# Side-chain requirements of a nanobody interface with ribonuclease VapC

The site considered here, on ribonuclease VapC from a Candidatus Woesearchaeota archaeon, places acidic, basic and nonpolar side chains close together. A binder that covers it must replace the water around the charged groups with suitable partners while fitting the nonpolar surface between them. The binder is a 122-residue nanobody (VHH), numbered sequentially along its chain, as is the target. All structures and effects on binding are computed by a model, and none is measured.

Target sequence: MESKICLDTDVVVNFLRGNKQEAEFIRSKEESADLAITYITLFELYYGAYKSSKKKDNVEAISNFLNRIKILNFTEESTRKAGELLAKLEKEGNIIEFRDLLIGTIALVDNYSMKTGNIKHFSKIDGLKILT

Starting nanobody: QVQLAESGGGLVQAGGSLRLSCAASGRGFGPSSMGWFRQAPGKERDFVAGIGWDGGSTYYADSVKGRFTITRDNYKNTLYLQMDSLKPEDTAVYYCKGAYRDFASLSSADVWGQGTLVTVSS

In silico complex, binder last:
């Protein structure tokens, strides 16, 4: 059985910066799991790259990384689910950051588990499985 | 880093009014859901009022509906809580809260102010 793992941006950034723990995680999962990011994560990666002093190098690193993983779409279904979840959370007094909401909802709708260091915040999304 | 600072607390008689302010400052702050919470002595921090991501939708705990009004001034980056018809049960430290995701570290955090004390005497 193949697991489906969506990587939050913090995980990808740590990997691209050479963090040993994240590199071991991604290496161990590349052959056995369906690894993905969202387009929200891709936006955050490019934003970080273009505001850095090493724009060209960082954009190239992102491009190379994209050859190794799948990118999850922000579809009509995930858009509708994100709107539903945001409205529900607000009514309950549960405050969530907008990017966390979108990333987690896209993963949820496509049946991906979430790999993130921001466990507490993604836990606000009912039904989202979070890898520790 | 986003920082939140509450002001406007104080001592007021029952039936009186106060207006709390929560000024937001720092990098990365923008339109988001925000809210007011309160903590009475010996109790947990409870939701009081919230404002939606759109800046206009409002939500209230049952205990404050009709008496409290939350508003937001996006130009001043300030959240307000107008508290009318105050009761001794409203005595608490009031906190504003937001959520923040850092653009550099990509860490997500709840952001709380340091609180402002409201004391309602009989």
């Amino acid at each position: 059985m193949e697991s489906k793992i969506c990587l939050d941006t913090d995980v990808v950034v740590n990997f691209l910066r050479g963090n040993k723990q994240e590199a071991e995680f991604i290496r161990s999962k590349e052959e056995s799991a369906d690894l993905a990011i969202t387009y929200i994560t891709l936006f955050e990666l490019y934003y970080g790259a273009y505001k850095s002093s090493k724009k060209k190098d960082n954009v190239e690193a992102i491009s190379n990384f994209l050859n190794r993983i799948k990118i999850l779409n922000f579809t009509e279904e995930s858009t509708r689910k994100a709107g539903e979840l945001l409205a529900k959370l607000e009514k309950e007094g549960n405050i969530i950051e907008f990017r966390d909401l979108l990333i987690g909802t896209i993963a949820l709708v496509d049946n991906y588990s979430m790999k993130t260091g921001n466990i507490k915040h993604f836990s606000k999304i009912d039904g989202l499985k979070i890898l520790t | 880093q986003v920082q939140l600072a509450e002001s406007g607390g104080g001592l007021v008689q029952a039936g009186g009014s106060l207006r709390l302010s929560c000024a937001a400052s720092g990098r990365g702050f923008g339109p988001s859901s925000m809210g007011w919470f309160r903590q009475a002595p010996g109790k947990e921090r409870d939701f009081v009022a919230g404002i939606g991501w759109d800046g206009g939708s409002t939500y209230y705990a049952d205990s404050v509906k009709g008496r409290f009004t939350i508003t937001r001034d996006n130009y001043k980056n300030t959240l307000y809580l107008q508290m009318d018809s105050l009761k001794p049960e409203d005595t608490a430290v009031y906190y504003c809260k937001g959520a923040y995701r850092d653009f550099a570290s990509l860490s997500s955090a709840d952001v709380w102010g340091q609180g402002t004390l409201v004391t309602v005497s009989s």

Each trial alters the current lead, which is initially the starting design.

## The CDR3 charges and the surroundings of target Glu90

Trial 1 introduces K97V+R101D. Binder Lys97 rests on target Ile95, near the like charge of Lys124, while binder Arg101 forms salt bridges with target Asp8, Glu44 and Asp100 and a hydrogen bond with Thr9. In essence, the pair is predicted to reduce binding sharply, and it is discarded. The model cannot place the variant reliably. A carboxylate facing three target carboxylates is the likely cause, although the valine is not tested alone.

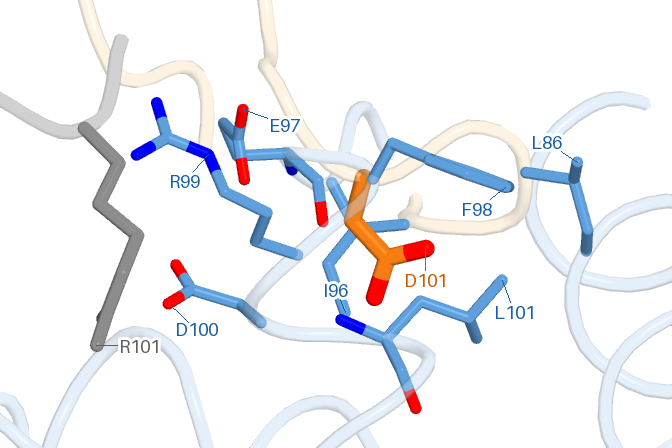
R101D, overlaid on the earlier design's pose near target Glu97, Arg99 and Asp100, with the old side chain gray, the new one orange and target residues blue. In every panel, a dashed line is a polar contact in that particular model; only those that persist from model to model count as bonds in the text.

Trial 2 makes R27N+S33H in CDR1. Binder Arg27 lies near the positive charge of target Lys51, and binder Ser33 hydrogen-bonds to target Glu90. Compared with the current lead, the variant shows a loss of predicted affinity and is set aside. Its orientation is uncertain, so no new contacts can be assigned. Any relief of repulsion is perhaps outweighed by a poor fit of the rigid histidine ring.

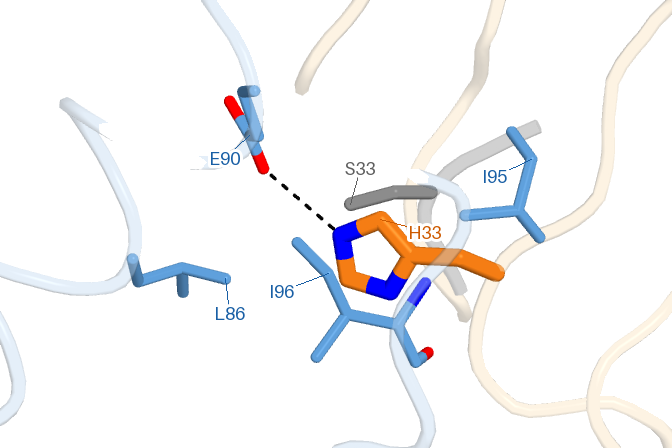
S33H beside target Leu86, Glu90 and Ile95.

Trial 3 tests Y59N+R101N. Binder Tyr59, in CDR2, hydrogen-bonds to target Glu90 and lies against Glu90 and Lys91, while Arg101 engages the three target acids. As a binder, the variant is expected to be far inferior to the current lead, which stays. No dependable complex emerges. Asparagine probably lacks both the surface of the tyrosine and the reach and charge of the arginine.

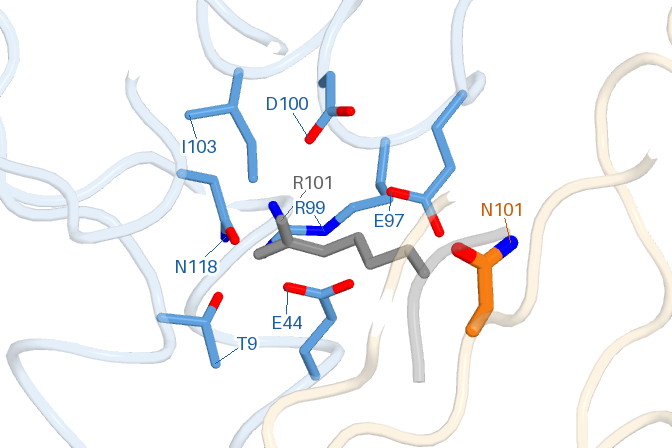
R101N among target Thr9, Glu44, Arg99 and Asp100.

## The surface from target Thr9 to His121

Trial 4 combines P31S+L106Y. Binder Pro31 has no persistent contact, whereas binder Leu106 sits against target Thr9, Asp10 and Glu44 and bonds through its backbone to Asn118. Grafting these changes onto the current lead improves its predicted grip, and the variant becomes the lead. Tyr106 keeps those contacts, reaches target Val13 and hydrogen-bonds to the backbone of Glu44. Ser31 makes no steady contact, so the tyrosine's longer, hydroxyl-tipped ring is the likelier contributor, though an effect of serine on loop shape remains possible.

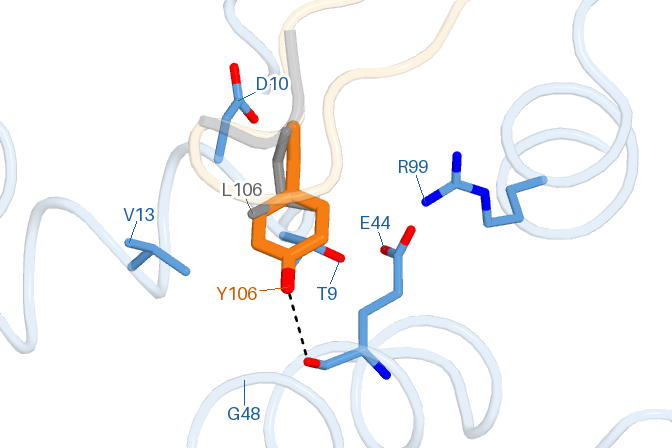
L106Y with target Thr9, Asp10, Val13 and Glu44.

Trial 5 makes F103G+S108A. Binder Phe103 lies against target Tyr47 and Arg99, and binder Ser108 hydrogen-bonds to target Asp100 while nestling against Asn118 and His121. In this variant the modelled hold is much weaker, and neither change is kept. Gly103 only grazes target Lys51, and Ala108 stays in place without the bond to Asp100. New packing on target Ile95 by binder Phe37 and Ala99 apparently cannot replace a ring and a hydroxyl.

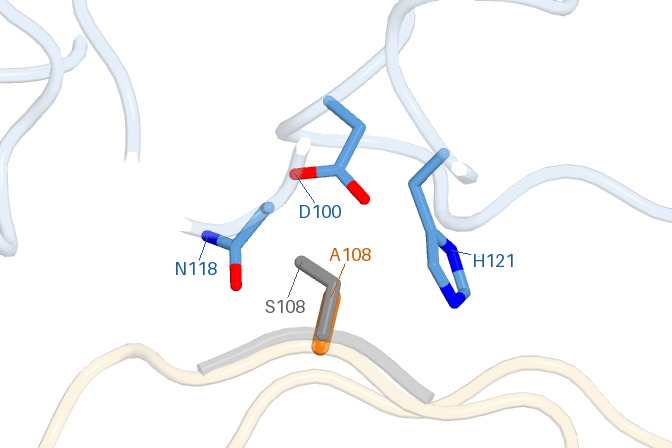
S108A beside target Asp100, Asn118 and His121.

Trial 6 introduces S32Q+S108L+D110E. Binder Ser32 has no steady partner, Ser108 bonds to target Asp100, and binder Asp110 forms a salt bridge with target Lys124. The predicted effect is a steep fall in binding, so the lead stands. The variant finds no reliable placement. Leucine may crowd the serine's niche and cannot bond to the acid, but the three changes are not separable.

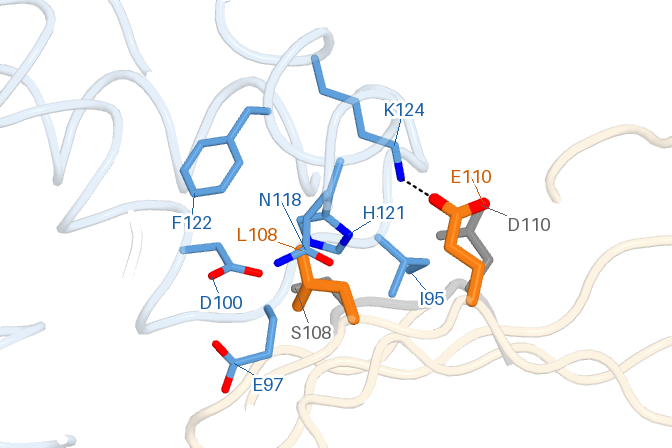
S108L and D110E near target Asp100, His121 and Lys124.

Trial 7 tests S108F+A109V, replacing the same serine and a binder alanine that brushes target His121. Relative to the current lead, the variant shows a large loss of computed affinity and is dropped. The binding mode is again unresolved, consistent with position 108 having little room for a bulky nonpolar group.

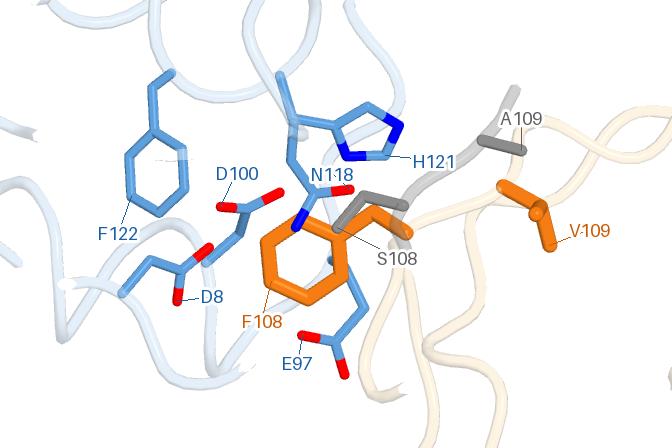
S108F and A109V near target Asp100, Asn118 and His121.

## The target's Gly93–Phe98 segment and the CDR3 contacts

Trial 8 combines S33M+M34L+S107Q. Binder Ser33 hydrogen-bonds to target Glu90, while binder Met34 and Ser107 lightly touch target Ile95 and Asn118, respectively. The model rates the variant superior to the current lead in binding, and all three changes carry forward. Met33 lies across target Glu90, Gly93 and Ile95, Leu34 remains marginal, and Gln107 hydrogen-bonds to target Asp10. Binder Gly30 and Ser32 also gain backbone-to-backbone bonds with target Phe98 and Ile96. Flexible methionine may settle CDR1 here in a way that histidine cannot, though no single change can be credited.

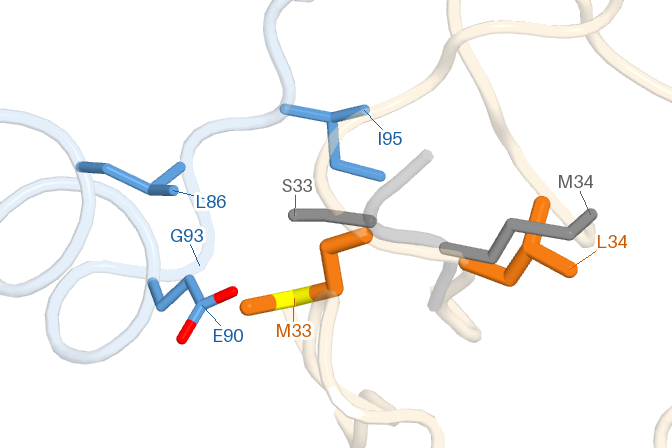
S33M and M34L beside target Glu90, Gly93 and Ile95.

Trial 9 makes F103K+S108N. Binder Phe103 covers target Tyr47 and Arg99, and Ser108 bonds to target Asp100. Adding this pair greatly loosens the predicted grip, and it is not retained. Asn108 preserves the serine's contacts, but Lys103 gives up the ring's packing and brings a positive charge near target Lys51. Binder Arg101 also loses its backbone bond to target Arg99. Position 103 therefore seems the more probable source of the loss.

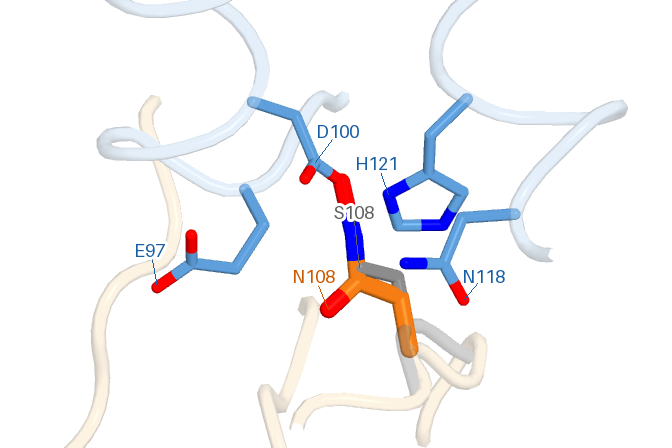
S108N with target Asp100, Asn118 and His121.

Trial 10 introduces R101S+Y106I+D110E. Binder Arg101 pairs with the target's three acids, Tyr106 spans target Thr9, Asp10, Val13 and Glu44, and Asp110 bridges target Lys120 and Lys124. The variant's computed hold is far weaker, leaving the lead unchanged. No trustworthy structure results. Serine cannot neutralize the acids and isoleucine lacks the tyrosine's hydroxyl, so either may contribute, while the effect of glutamate stays unclear.

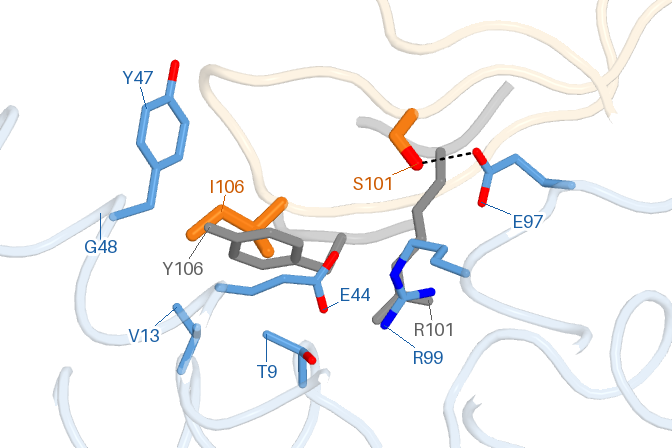
Y106I and R101S near target Thr9, Val13, Glu44 and Arg99.

Trial 11 tests S32G+L34P+S105T. Binder Ser32 now makes two hydrogen bonds to the backbone of target Ile96 and packs against Ile96 and Phe98. Binder Leu34 and Ser105 only skim target Ile95 and Asp10. Together the changes are predicted to cut binding severely, and they are abandoned. Pro34 and Thr105 remain peripheral, but Gly32 loses both bonds, and binder Gly30 releases target Phe98. Despite new hydrogen bonds elsewhere, flexible glycine and constrained proline plausibly disturb the shape that CDR1 needs for backbone pairing.

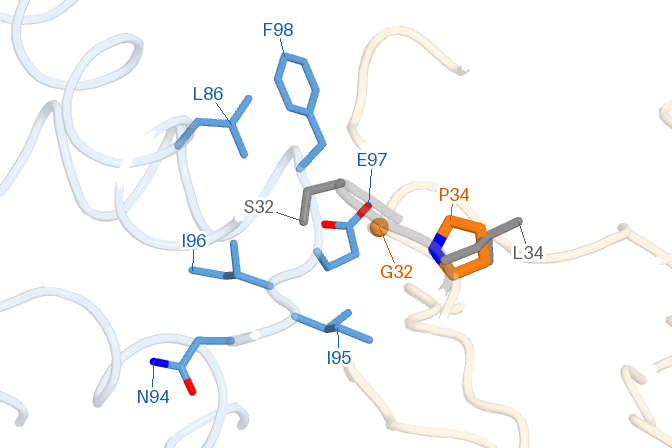
S32G and L34P alongside target Ile95, Ile96 and Phe98.

Trial 12 combines G98L+A104Y. Binder Gly98 hardly contacts target Ile95, and binder Ala104 bonds through its backbone to target Arg17. Against the current lead, the variant shows a gain in predicted affinity and takes its place. Tyr104 keeps the bond and adds packing against Arg17, a natural partner for an aromatic ring. Leu98 makes little contact but may stiffen the loop. Binder Ala99 gains packing on target Ile95, while binder Trp53 leaves target Leu86. Either change could account for the gain.

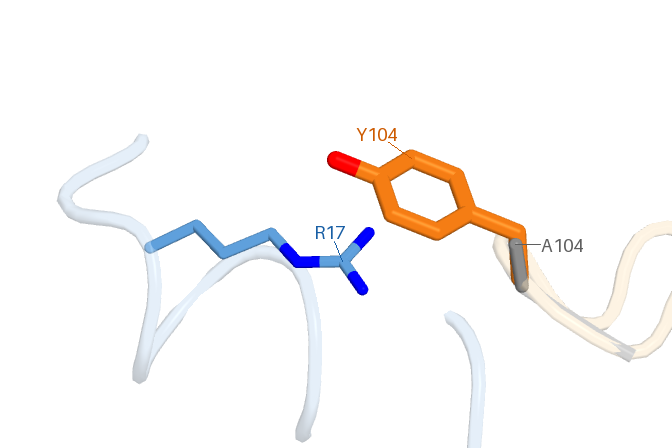
A104Y beside target Arg17.

Trial 13 makes S31F+S32N+R101K. Binder Ser31 brushes the target's Ile95–Phe98 stretch, Ser32 bonds to target Ile96, and Arg101 bridges the three acids. For binding, the variant is predicted to fall far below the current lead, and it is discarded. Phe31 finds no steady partner, and the CDR1 backbone bonds disappear. Lys101 still pairs with target Glu44 and Asp100 but misses Asp8 and Thr9. This suggests that arginine's broad guanidinium offers more than charge, although the CDR1 losses confound the comparison.

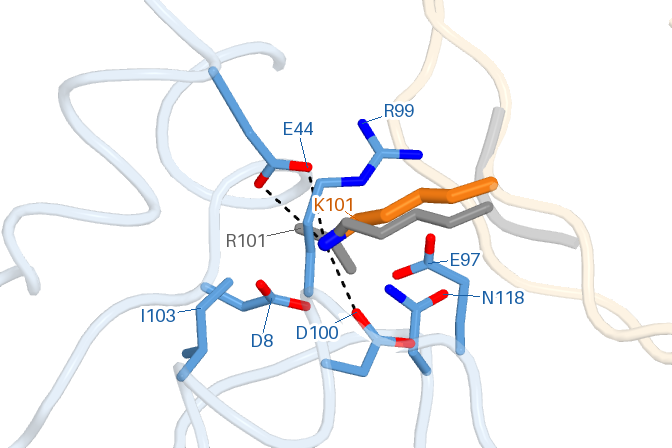
R101K among target Asp8, Glu44, Arg99 and Asp100.

Trial 14 introduces A99E+Y100K+Y106N. Binder Ala99 fits against target Ile95, Ile96 and Glu97, binder Tyr100 grazes Glu97, and Tyr106 covers the patch around target Val13. Placing these changes on the current lead greatly weakens its modelled grip, so none is kept. The complex is too uncertain to yield contacts. Glutamate probably suits a snug site beside another acid poorly, and asparagine offers much less surface than tyrosine.

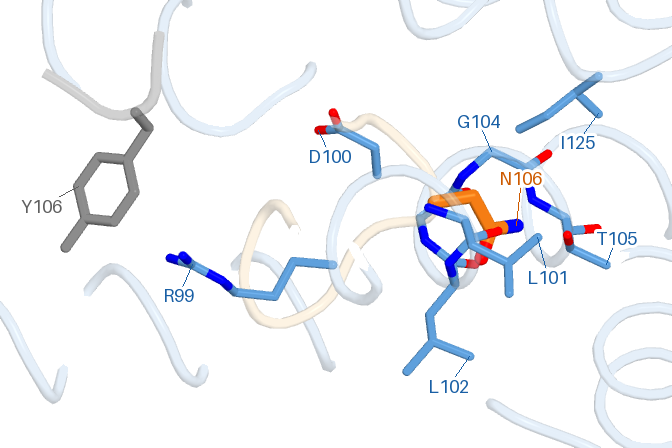
Y106N, superimposed on the earlier design's pose, with target Arg99, Asp100 and Ile103.

## The target's Glu90–Lys91 and Lys120–Lys124 flanks

Trial 15 tests Y59K+D110Y. Binder Tyr59 engages target Glu90 and Lys91, and Asp110 pairs with target Lys120 and Lys124. The predicted hold is weaker in this variant, and the lead remains. Lys59 touches target Gly93 without pairing with Glu90, and binder Trp53 loses its backbone bond to Glu90. Tyr110 packs against target Ile95 and His121 and bonds to the Ile95 backbone. These contacts seem insufficient to repay the lost salt bridges and Glu90 bonds.

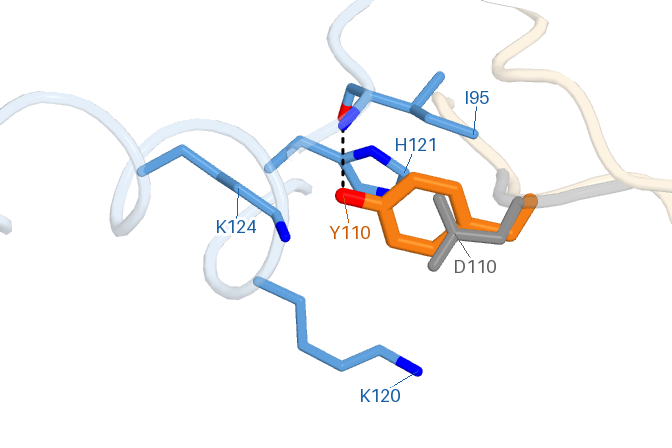
D110Y near target Ile95, Lys120, His121 and Lys124.

Trial 16 makes S31P+Y59D, restoring proline where binder Ser31 skims target Ile95, Ile96 and Phe98, and removing the Tyr59 contacts with target Glu90 and Lys91. The expected result is a drastic reduction in binding, and the pair is dropped. The model settles on no clear complex. Since the starting design accommodates proline, an aspartate near target Glu90 is the stronger suspect, though proline may no longer suit the altered CDR1.

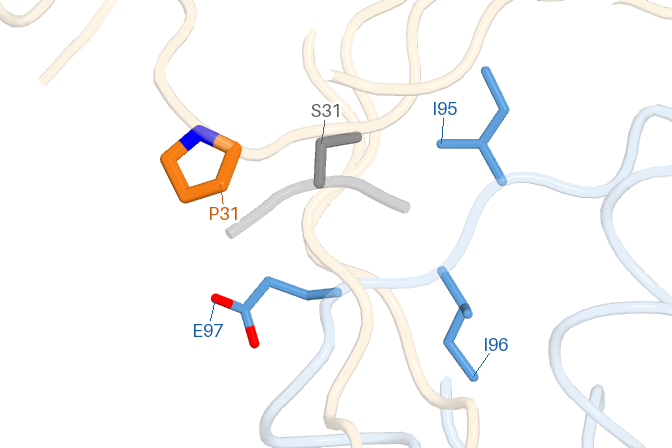
S31P, overlaid on the earlier design's pose, beside target Ile95, Ile96 and Glu97.

## What the site favors

The best design is that of trial 12, carrying P31S+S33M+M34L+G98L+A104Y+L106Y+S107Q. It is predicted to bind far better than the start, and its interface is modelled with confidence.

Final nanobody: QVQLAESGGGLVQAGGSLRLSCAASGRGFGSSMLGWFRQAPGKERDFVAGIGWDGGSTYYADSVKGRFTITRDNYKNTLYLQMDSLKPEDTAVYYCKLAYRDFYSYQSADVWGQGTLVTVSS

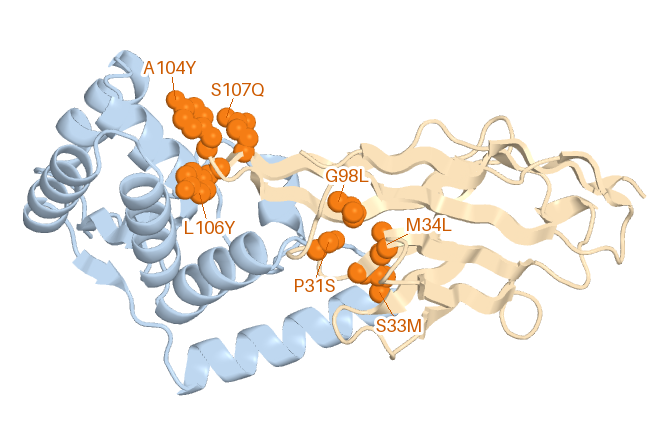
The final complex, with the target pale blue, the binder pale orange and side chains that differ from the start as orange spheres.

Because every trial combines changes, preferences at single positions remain inferences. The predictions favor arginine at binder position 101, facing target Asp8, Glu44 and Asp100, with aromatic rings nearby: Phe103 on target Tyr47 and Arg99, Tyr104 on target Arg17, and Tyr106 between target Val13 and Glu44. Binder position 108 appears to need a small hydrogen-bond donor for target Asp100, and position 110 an aspartate for target Lys120 and Lys124.

Along the target's Glu90–Phe98 stretch, the model favors backbone pairing by binder Gly30 and Ser32, flexible nonpolar packing by Met33, a compact Ala99, and the ring and hydroxyl of Tyr59. The predictions argue against replacing Arg101, even with lysine, against bulky nonpolar groups at 108, and against glycine or proline substitutions at 32 and 34. They likewise disfavor stripping the rings from 59, 103 or 106, especially when the replacement sets like charges side by side.